The surface our antibody Fv covers is a stretch of short helix and loop on a DUF2493 domain-containing protein, with exposed hydrophobic side chains flanked by charged ones. Every structure and binding verdict here is computed, not measured.

Here is the target: MKLGVVGSRGFTDYQLFEKHLKATIEHYGITCLVSGGAAGPDKMAERFAKENDIPIIIHEAEWEIYGLSAGFRRNKLIWADSDMILAFWDGESKGTRHTIENYKGKLFVLAVDTDQEEW

And our starting design: VH: QVQLQESGPGLVKPSQTLSLSCTVSGGSSTTGIIFWSWIRQYPGKGLEWIGYITRGDSTFYNPSLKSRITISQHTSENQFSLKLNSVTVADTAVYYCARVTYDEDSGSAYFIWGQGTMVTVSS VL: QSVLTQPPSASGSPGQSVTISCTGTSSNIGGGSTVSWYQHHPGKAPKLIISEDDKRASGVPDRFSGSKSGNTASLTVSGLQAEDEAEYYCSSVDINGEIVFGGGTKLTVL

The predicted pose of the binder on its target:
């Protein structure tokens, strides 16, 4: 079972991230993570996978091939590859909202605070 | 704060190649994906996207202009350029360079524009 | 021809509100692409007003607001002031990675 991990780029609390990710993995029997290679939860999932020896699939955006549509294309690949998605969302970010509104599979949304250097 | 400034001739004869450069100064921005774009505005009319270039030198052109456009970047000089071949009076416009920032978190693109330079194609 | 449709003009008296529409298709706005809005005073560089459908750029007064629903984005200018008289353009990105613009709206403050 493959778990897609998405979320607000400004979310930086790895301890909270790790707590929820571990719980989700154990509860649903997750065997592989799916990441988009973006900052925030995507990179935290990659760190977690490396530290815990969990398989991970990374769909990076191909800016040199698809230009400004590369992010949209990457998101669709994540959705197609994921059996379920765990989203860490500050309630504001539009990229994470796009996944929340358009992913048709099993989706879990955790409300988080984002930590920006300046507000 | 990033600033962009177009330079090049204001008058070009029909059938010649229009060559413009854009000098980028100031500001550091790095949270988004950056593309360098050319846009033009016809006299009394709207905007037309010409093309953009990625940091890896991949180019994306407006299909209606693609056969005549070359966009290049000269990163060591903080510059990028436009060549438009075989110009006609229909290419008379204000030409803008712009930095395009794509924010992966929002999935949005937005522009910071140069001042614009008027190019007239006339005999 | 502009890919995004805007009314060619809009007007209001000082202190009133005006809303400018920007309508696309499923290949751009309707497919989930966000909209940005630019204010253009003649002789100056176009200025970013709204990004991400509804996020004001730094230094932009809160009387400017944006929204999006379906294929249509809207820019609302409340409390109109004489300085708001300008051309307004919407922009988005289509599924092919091409930048698309609206035809522009000339806002007149009466």
């Amino acid at each position: 079972m493959k778990l897609g991990v998405v979320g607000s780029r400004g979310f930086t609390d790895y301890q909270l991230f790790e707590k929820h990710l571990k719980a989700t993995i154990e509860h649903y029997g997750i065997t592989c993570l799916v990441s988009g290679g973006a900052a925030g939860p995507d990179k935290m999932a990659e760190r977690f996978a490396k530290e815990n020896d969990i398989p991970i699939i990374i769909h990076e955006a191909e800016w040199e091939i698809y230009g400004l549509s590369a992010g949209f294309r990457r998101n669709k690949l994540i959705w197609a590859d994921s059996d379920m998605i765990l989203a860490f969302w500050d309630g504001e970010s539009k990229g994470t909202r796009h996944t929340i509104e358009n992913y048709k599979g099993k989706l879990f949304v955790l409300a988080v605070d984002t930590d920006q250097e300046e507000w | 704060q990033v600033q962009l400034q177009e330079s090049g001739p204001g008058l070009v004869k029909p059938s010649q190649t229009l060559s413009l450069s854009c000098t980028v100064s100031g500001g550091s921005s790095t949270t988004g994906i950056i593309f360098w774009s050319w846009i033009r505005q016809y006299p009394g009319k709207g905007l037309e996207w010409i093309g953009y270039i990625t940091r890896g030198d991949s180019t994306f052109y407006n299909p209606s202009l693609k056969s005549r456009i070359t966009i290049s970047q000269h990163t060591s000089e903080n510059q990028f350029s436009l060549k438009l071949n075989s110009v006609t009076v229909a290419d008379t416009a204000v030409y803008y360079c712009a930095r395009v920032t794509y924010d992966e978190d929002s999935g949005s693109a937005y522009f910071i524009w140069g001042q614009g330079t008027m190019v007239t194609v006339s005999s | 021809q502009s890919v995004l449709t805007q009314p060619p003009s809009a007007s209001g008296s000082p202190g009133q509100s005006v809303t400018i529409s920007c309508t696309g298709t499923s290949s751009n706005i309707g497919g989930g692409s966000t909209v940005s809005w630019y204010q253009h005073h003649p002789g100056k560089a176009p200025k970013l007003i709204i990004s991400e459908d509804d996020k004001r750029a730094s230094g932009v007064p809160d009387r400017f607001s944006g929204s999006k629903s379906g294929n249509t984005a809207s820019l609302t200018v409340s409390g109109l002031q004489a300085e708001d008289e300008a051309e307004y353009y919407c922009s988005s990105v289509d599924i092919n990675g091409e930048i698309v613009f609206g035809g522009g709206t000339k806002l007149t403050v009466l």

Numbering runs sequentially along each chain. Binder residues carry VH or VL; all others are the target's. Each round is compared with the parent sequence, the best design so far.

We begin with VH Y52F and S58Q, which render the binder far less potent in the prediction. Without its hydroxyl, VH F52 cannot hydrogen-bond to the L68 backbone, and it also leaves G67. VH Q58 touches E64 and I65 but loses the serine's hydrogen bonds to E64. Either loss could matter.

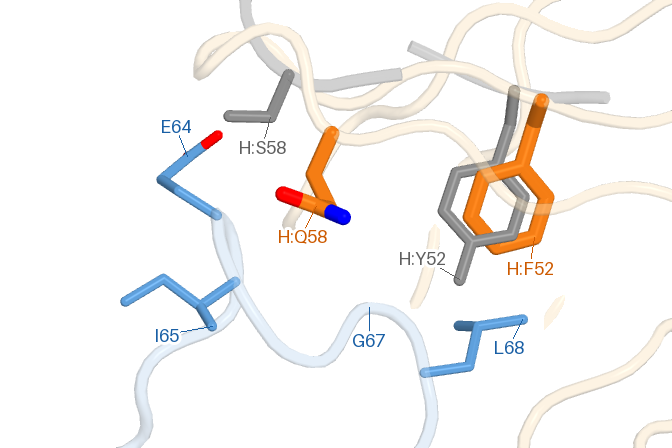
VH Y52F and S58Q beside E64, I65, G67 and L68, with old side chains gray, new ones orange and target residues blue. Dashes in these pictures mark polar contacts in a single prediction; the text counts only contacts that most of the models share.

Next come VH Y52E and G56L with VL N96E. The computed verdict: probably a much worse binder. No reliable pose emerges, so we can only infer that a carboxylate poorly replaces the ring against G67 and L68.

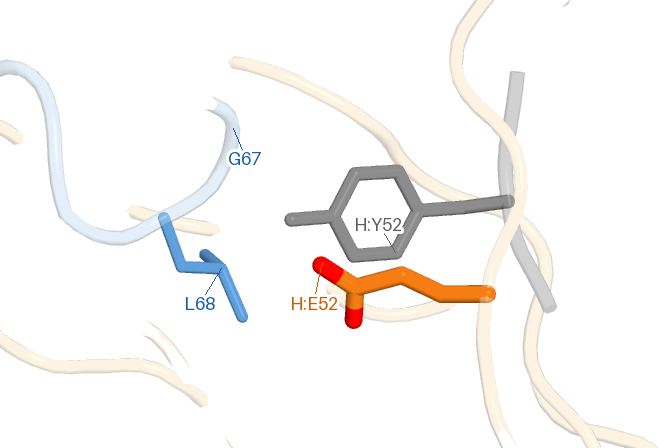
VH Y52E near G67 and L68.

Think of VH F35R with VL I95F and N96L as a large predicted downgrade. The model cannot place this variant confidently. Both VL positions only grazed S69, whereas VH F35 lay against W63, G67 and L68, a nonpolar patch that may resist a charge.

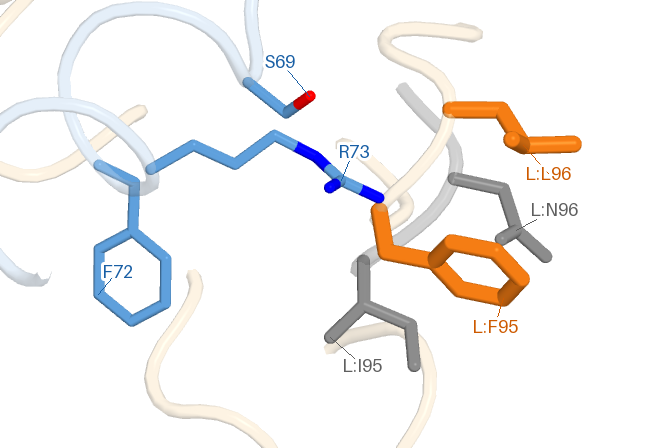
VL I95F and N96L near S69, F72 and R73.

The VH I33W, F60D and G107S variant is predicted to bind far worse, again without a trustworthy pose. Tryptophan might crowd W63, and aspartate removes the ring covering I65, Y66 and G67. We cannot separate these effects.

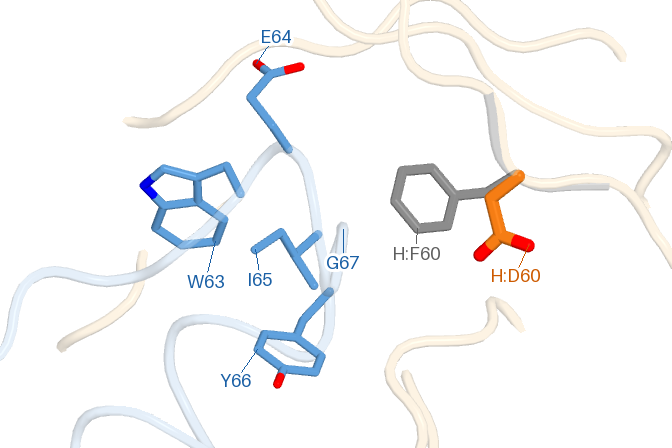
VH F60D, laid onto the earlier design's pose, near W63 through G67.

VH F35W and G56A leave predicted potency about where it was. The larger ring keeps the same three partners, suggesting room for either aromatic. VH A56 trades a backbone hydrogen bond to E64 for packing, and VH A109 meets L68.

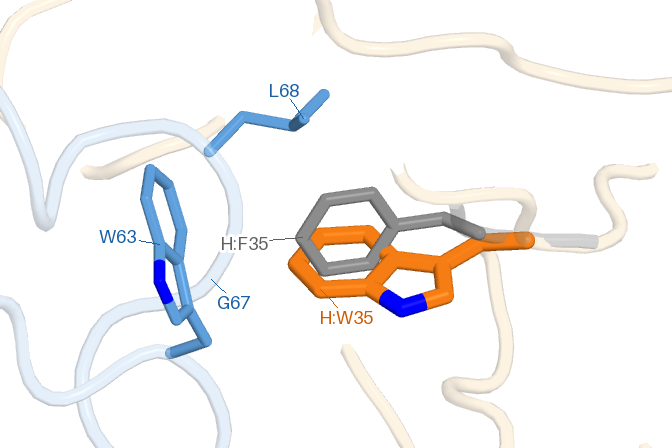
VH F35W with W63, G67 and L68.

For VH S58E with VL D54E and N96I, the computed call is probably a neutral change. VH E58 gives up its position's bonds to E64 and rests on I65. VL E54 keeps the salt bridge to K94, while VL D53 adds another, perhaps compensating. VL I96 still just brushes S69.

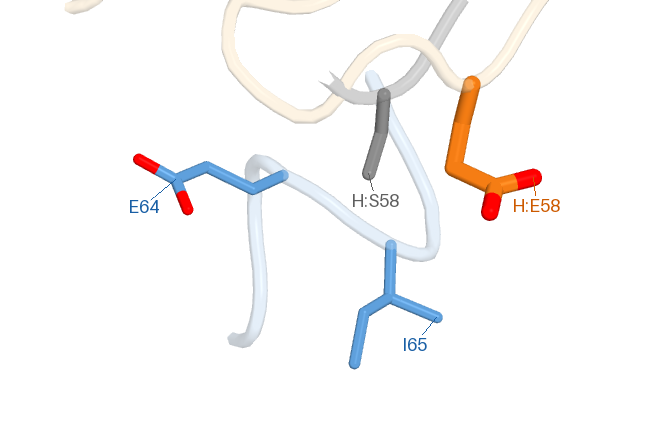
VH S58E beside E64 and I65.

Consider VH I33Q and G56H a neutral pair for predicted binding. Glutamine lies against W63 as isoleucine did, and histidine both contacts and hydrogen-bonds to E64. Both positions seem to accept polar side chains.

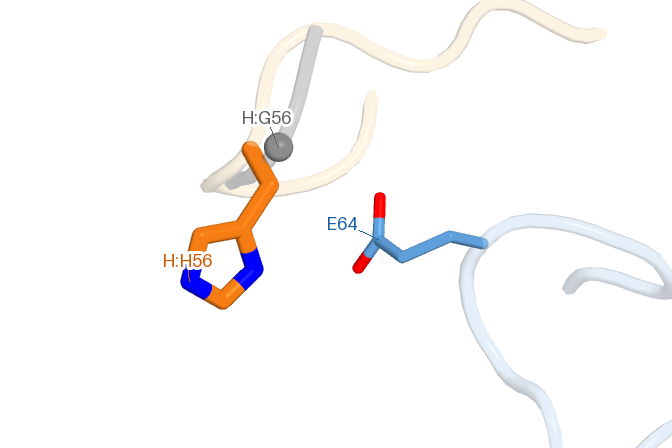
VH G56H beside E64.

The variant with VH R55Y and VL I95L is expected to bind about as well. VH 55 hardly reaches E64 either way. VL L95 gains backbone hydrogen bonds to S69 and R73, so new contacts need not bring a predicted gain. Our parent sequence is still the starting design.

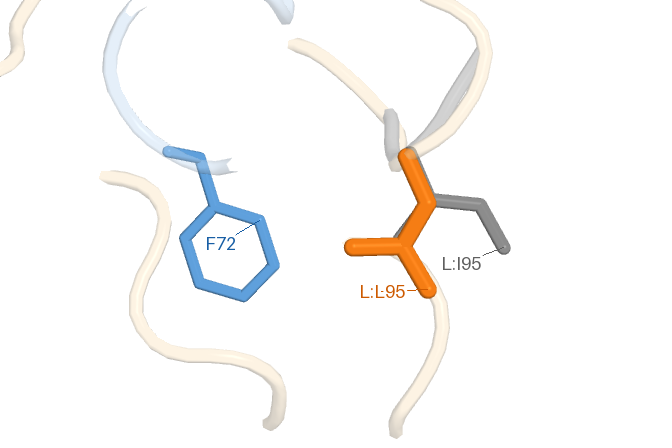
VL I95L near F72.

VH G107L and VL G32S render the binder more potent in the model. Where glycine made no lasting contact, leucine reaches G71, F72, G95 and H98. VL S32, formerly just skimming H98, sits against F72 and H98. Covering this surface plausibly outweighs VH F35 slipping off W63. We carry both mutations forward.

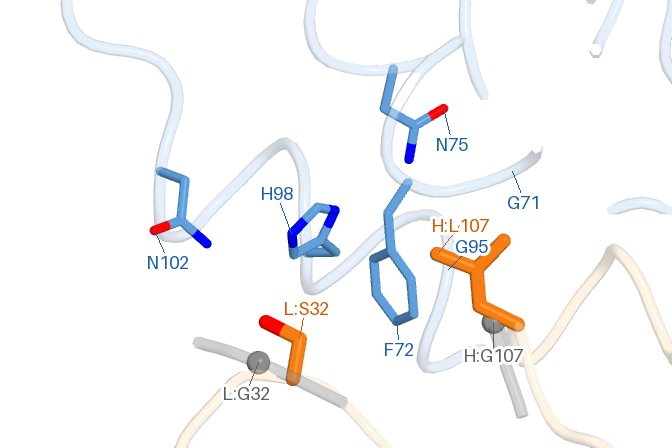
VH G107L and VL G32S among G71, F72, G95 and H98.

On VH D103S and S106D, the prediction reads: probably neutral. VH 103 has no stable contact before or after. VH D106 stays against K94 and adds a hydrogen bond to its backbone, apparently to little effect. We leave this pair behind.

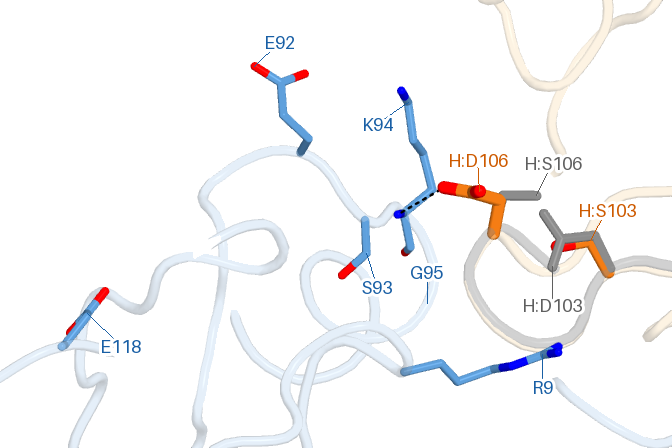
VH D103S and S106D near R9, K94 and G95.

Think of VH T31I, I33V and T54S as a predicted upgrade. VH I31 newly leans on R9, whose long aliphatic stem can suit a nonpolar partner. VH V33 keeps W63, VH F35 regains it, and VH S54 still hydrogen-bonds to E64, though VH G56 no longer does. The credit is shared, and this becomes the parent sequence.

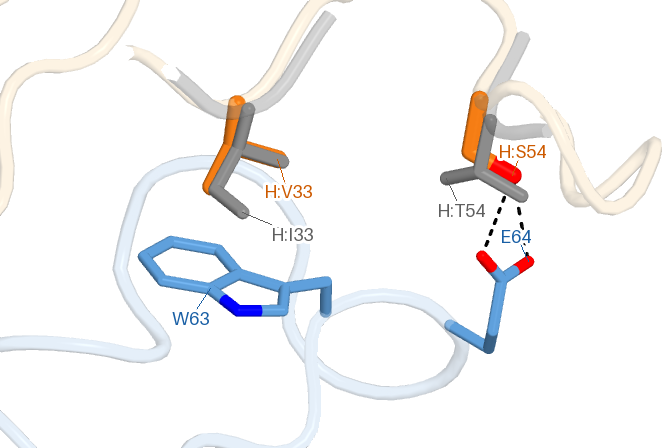
VH I33V and T54S beside W63 and E64.

The VH F35N, S58R and L107Y variant binds far worse in the model, and the pose shifts. Asparagine scarcely reaches L68, arginine leaves E64 for W63, and tyrosine keeps F72 and meets S69 but abandons G71, G95 and H98. New salt bridges to R9 and K94 seemingly cannot repay the lost packing.

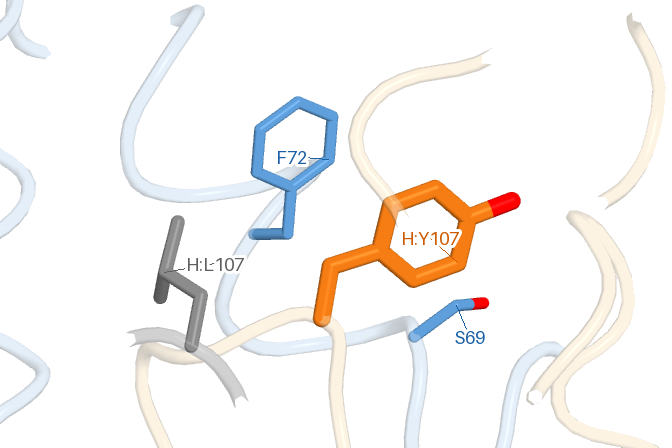
VH L107Y near S69 and F72, with the old binder laid onto the new pose.

VH Y110E and VL G97F raise predicted potency. The glycine merely skirted Y66, L68 and S69; phenylalanine settles onto L68, S69 and F72. Meanwhile, hydrogen bonds from VH S54 and S58 move from the E64 side chain to the nearby backbone. VH 110 makes no persistent contact either way, so the ring is the likelier cause, though it is not tested alone. Both mutations join the parent sequence.

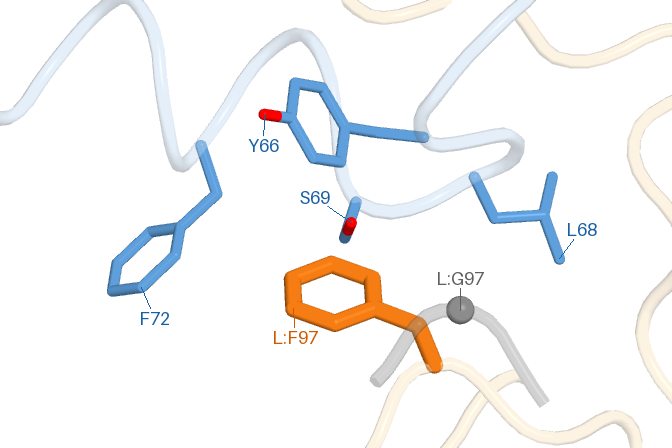
VL G97F with Y66, L68, S69 and F72.

For VH V33P and Y52T with VL T34E, the computed verdict is probably a much worse binder. Proline keeps W63, and VL E34 forms a salt bridge with K94. But threonine loses the tyrosine's packing and its bond to L68, my main suspect here.

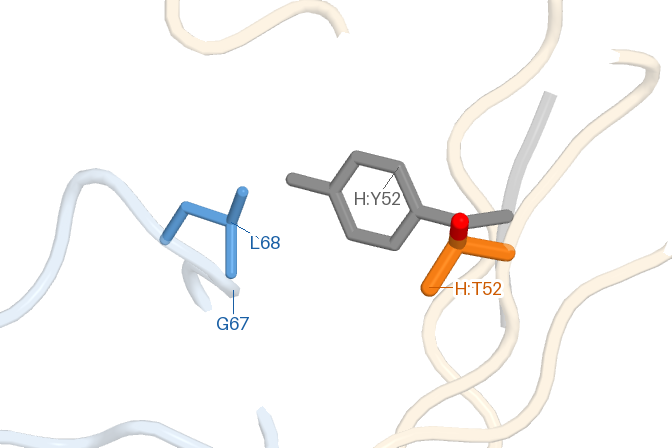
VH Y52T near G67 and L68.

Count VH S106T and L107G as a large predicted downgrade. VH 106 only grazes K94 before and after. The leucine, which in this parent sequence rests on K94 and G95, gives way to a glycine that hardly reaches the target. That supports a role for its bulk.

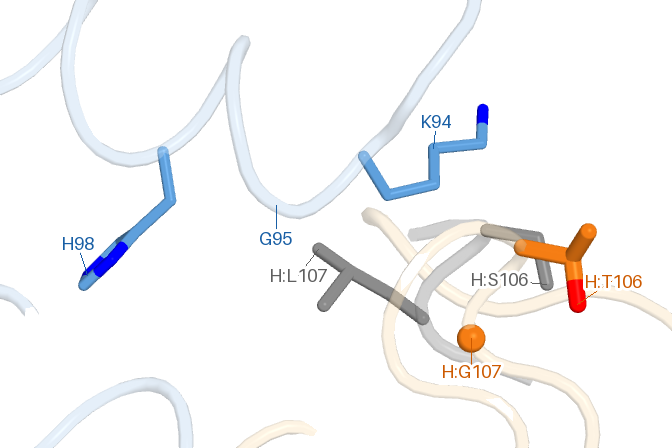
VH S106T and L107G near K94, G95 and H98.

The VH I31V and S106Y variant is expected to bind far worse. Valine, one carbon shorter, loses R9, and tyrosine gains nothing at K94. VH L107 moves from G95 to F72, and VL I99 leaves L68. These modest changes only partly explain so large a drop.

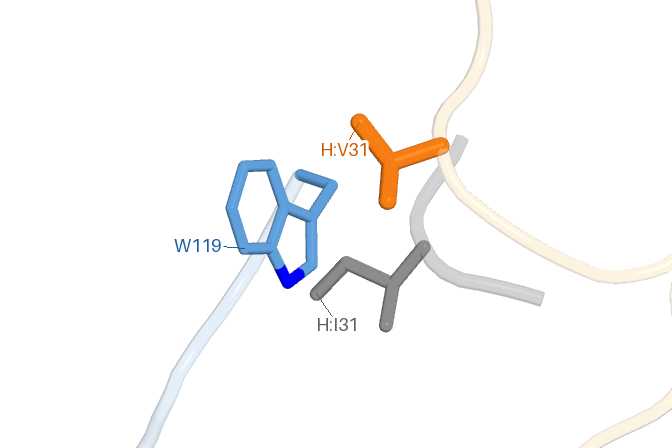
VH I31V near W119, with the old binder laid onto the new pose.

VH D105L and VL T34E render the binder far less potent, as modelled. Leucine keeps the packing on R9 and the backbone bonds to K94 and G95, but loses the aspartate's hydrogen bond to the R9 backbone. VH L107 also leaves G95. VL E34 again pairs with K94, and since both variants carrying it fall, it may share the blame.

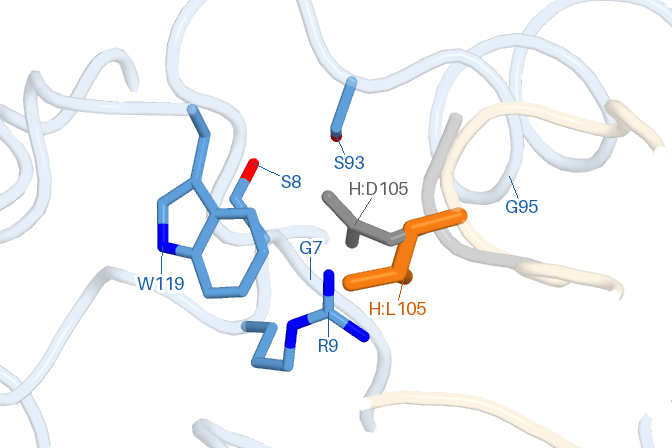
VH D105L among G7, S8, R9, S93, G95 and W119.

Our best design therefore carries VH T31I, I33V, T54S, G107L and Y110E, plus VL G32S and G97F. It has a confident modelled interface and is predicted to bind far better than the start.

Here is its sequence: VH: QVQLQESGPGLVKPSQTLSLSCTVSGGSSTIGVIFWSWIRQYPGKGLEWIGYISRGDSTFYNPSLKSRITISQHTSENQFSLKLNSVTVADTAVYYCARVTYDEDSLSAEFIWGQGTMVTVSS VL: QSVLTQPPSASGSPGQSVTISCTGTSSNIGGSSTVSWYQHHPGKAPKLIISEDDKRASGVPDRFSGSKSGNTASLTVSGLQAEDEAEYYCSSVDINFEIVFGGGTKLTVL

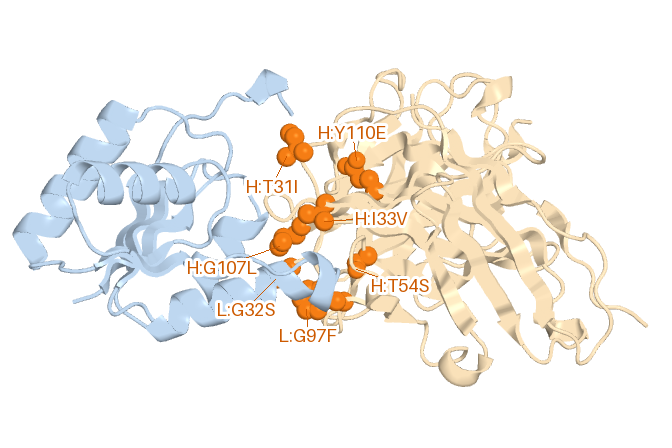
The final complex, with the target pale blue, the binder pale orange and side chains changed from the start as orange spheres.

So what does this target want? The predictions favor a hydrophobic cradle around W63, G67 and L68: an aromatic at VH 35, tyrosine with its hydroxyl at VH 52, and rings at VH 60 and 102, supported by VL V93 and I99. They favor extending that cover with phenylalanine at VL 97 toward F72, leucine at VH 107 against K94 and G95, and isoleucine at VH 31 against R9. Small hydroxyl side chains at VH 54 and 58 suit the backbone around E64, while acidic VH D103, E104 and D105 meet R9 and R74.

The predictions discourage replacing those rings with charged or small polar residues, shortening VH 31 or 107, making VH 105 nonpolar, or counting on extra salt bridges to K94. Because mutations always arrive together here, each single-position preference remains an inference.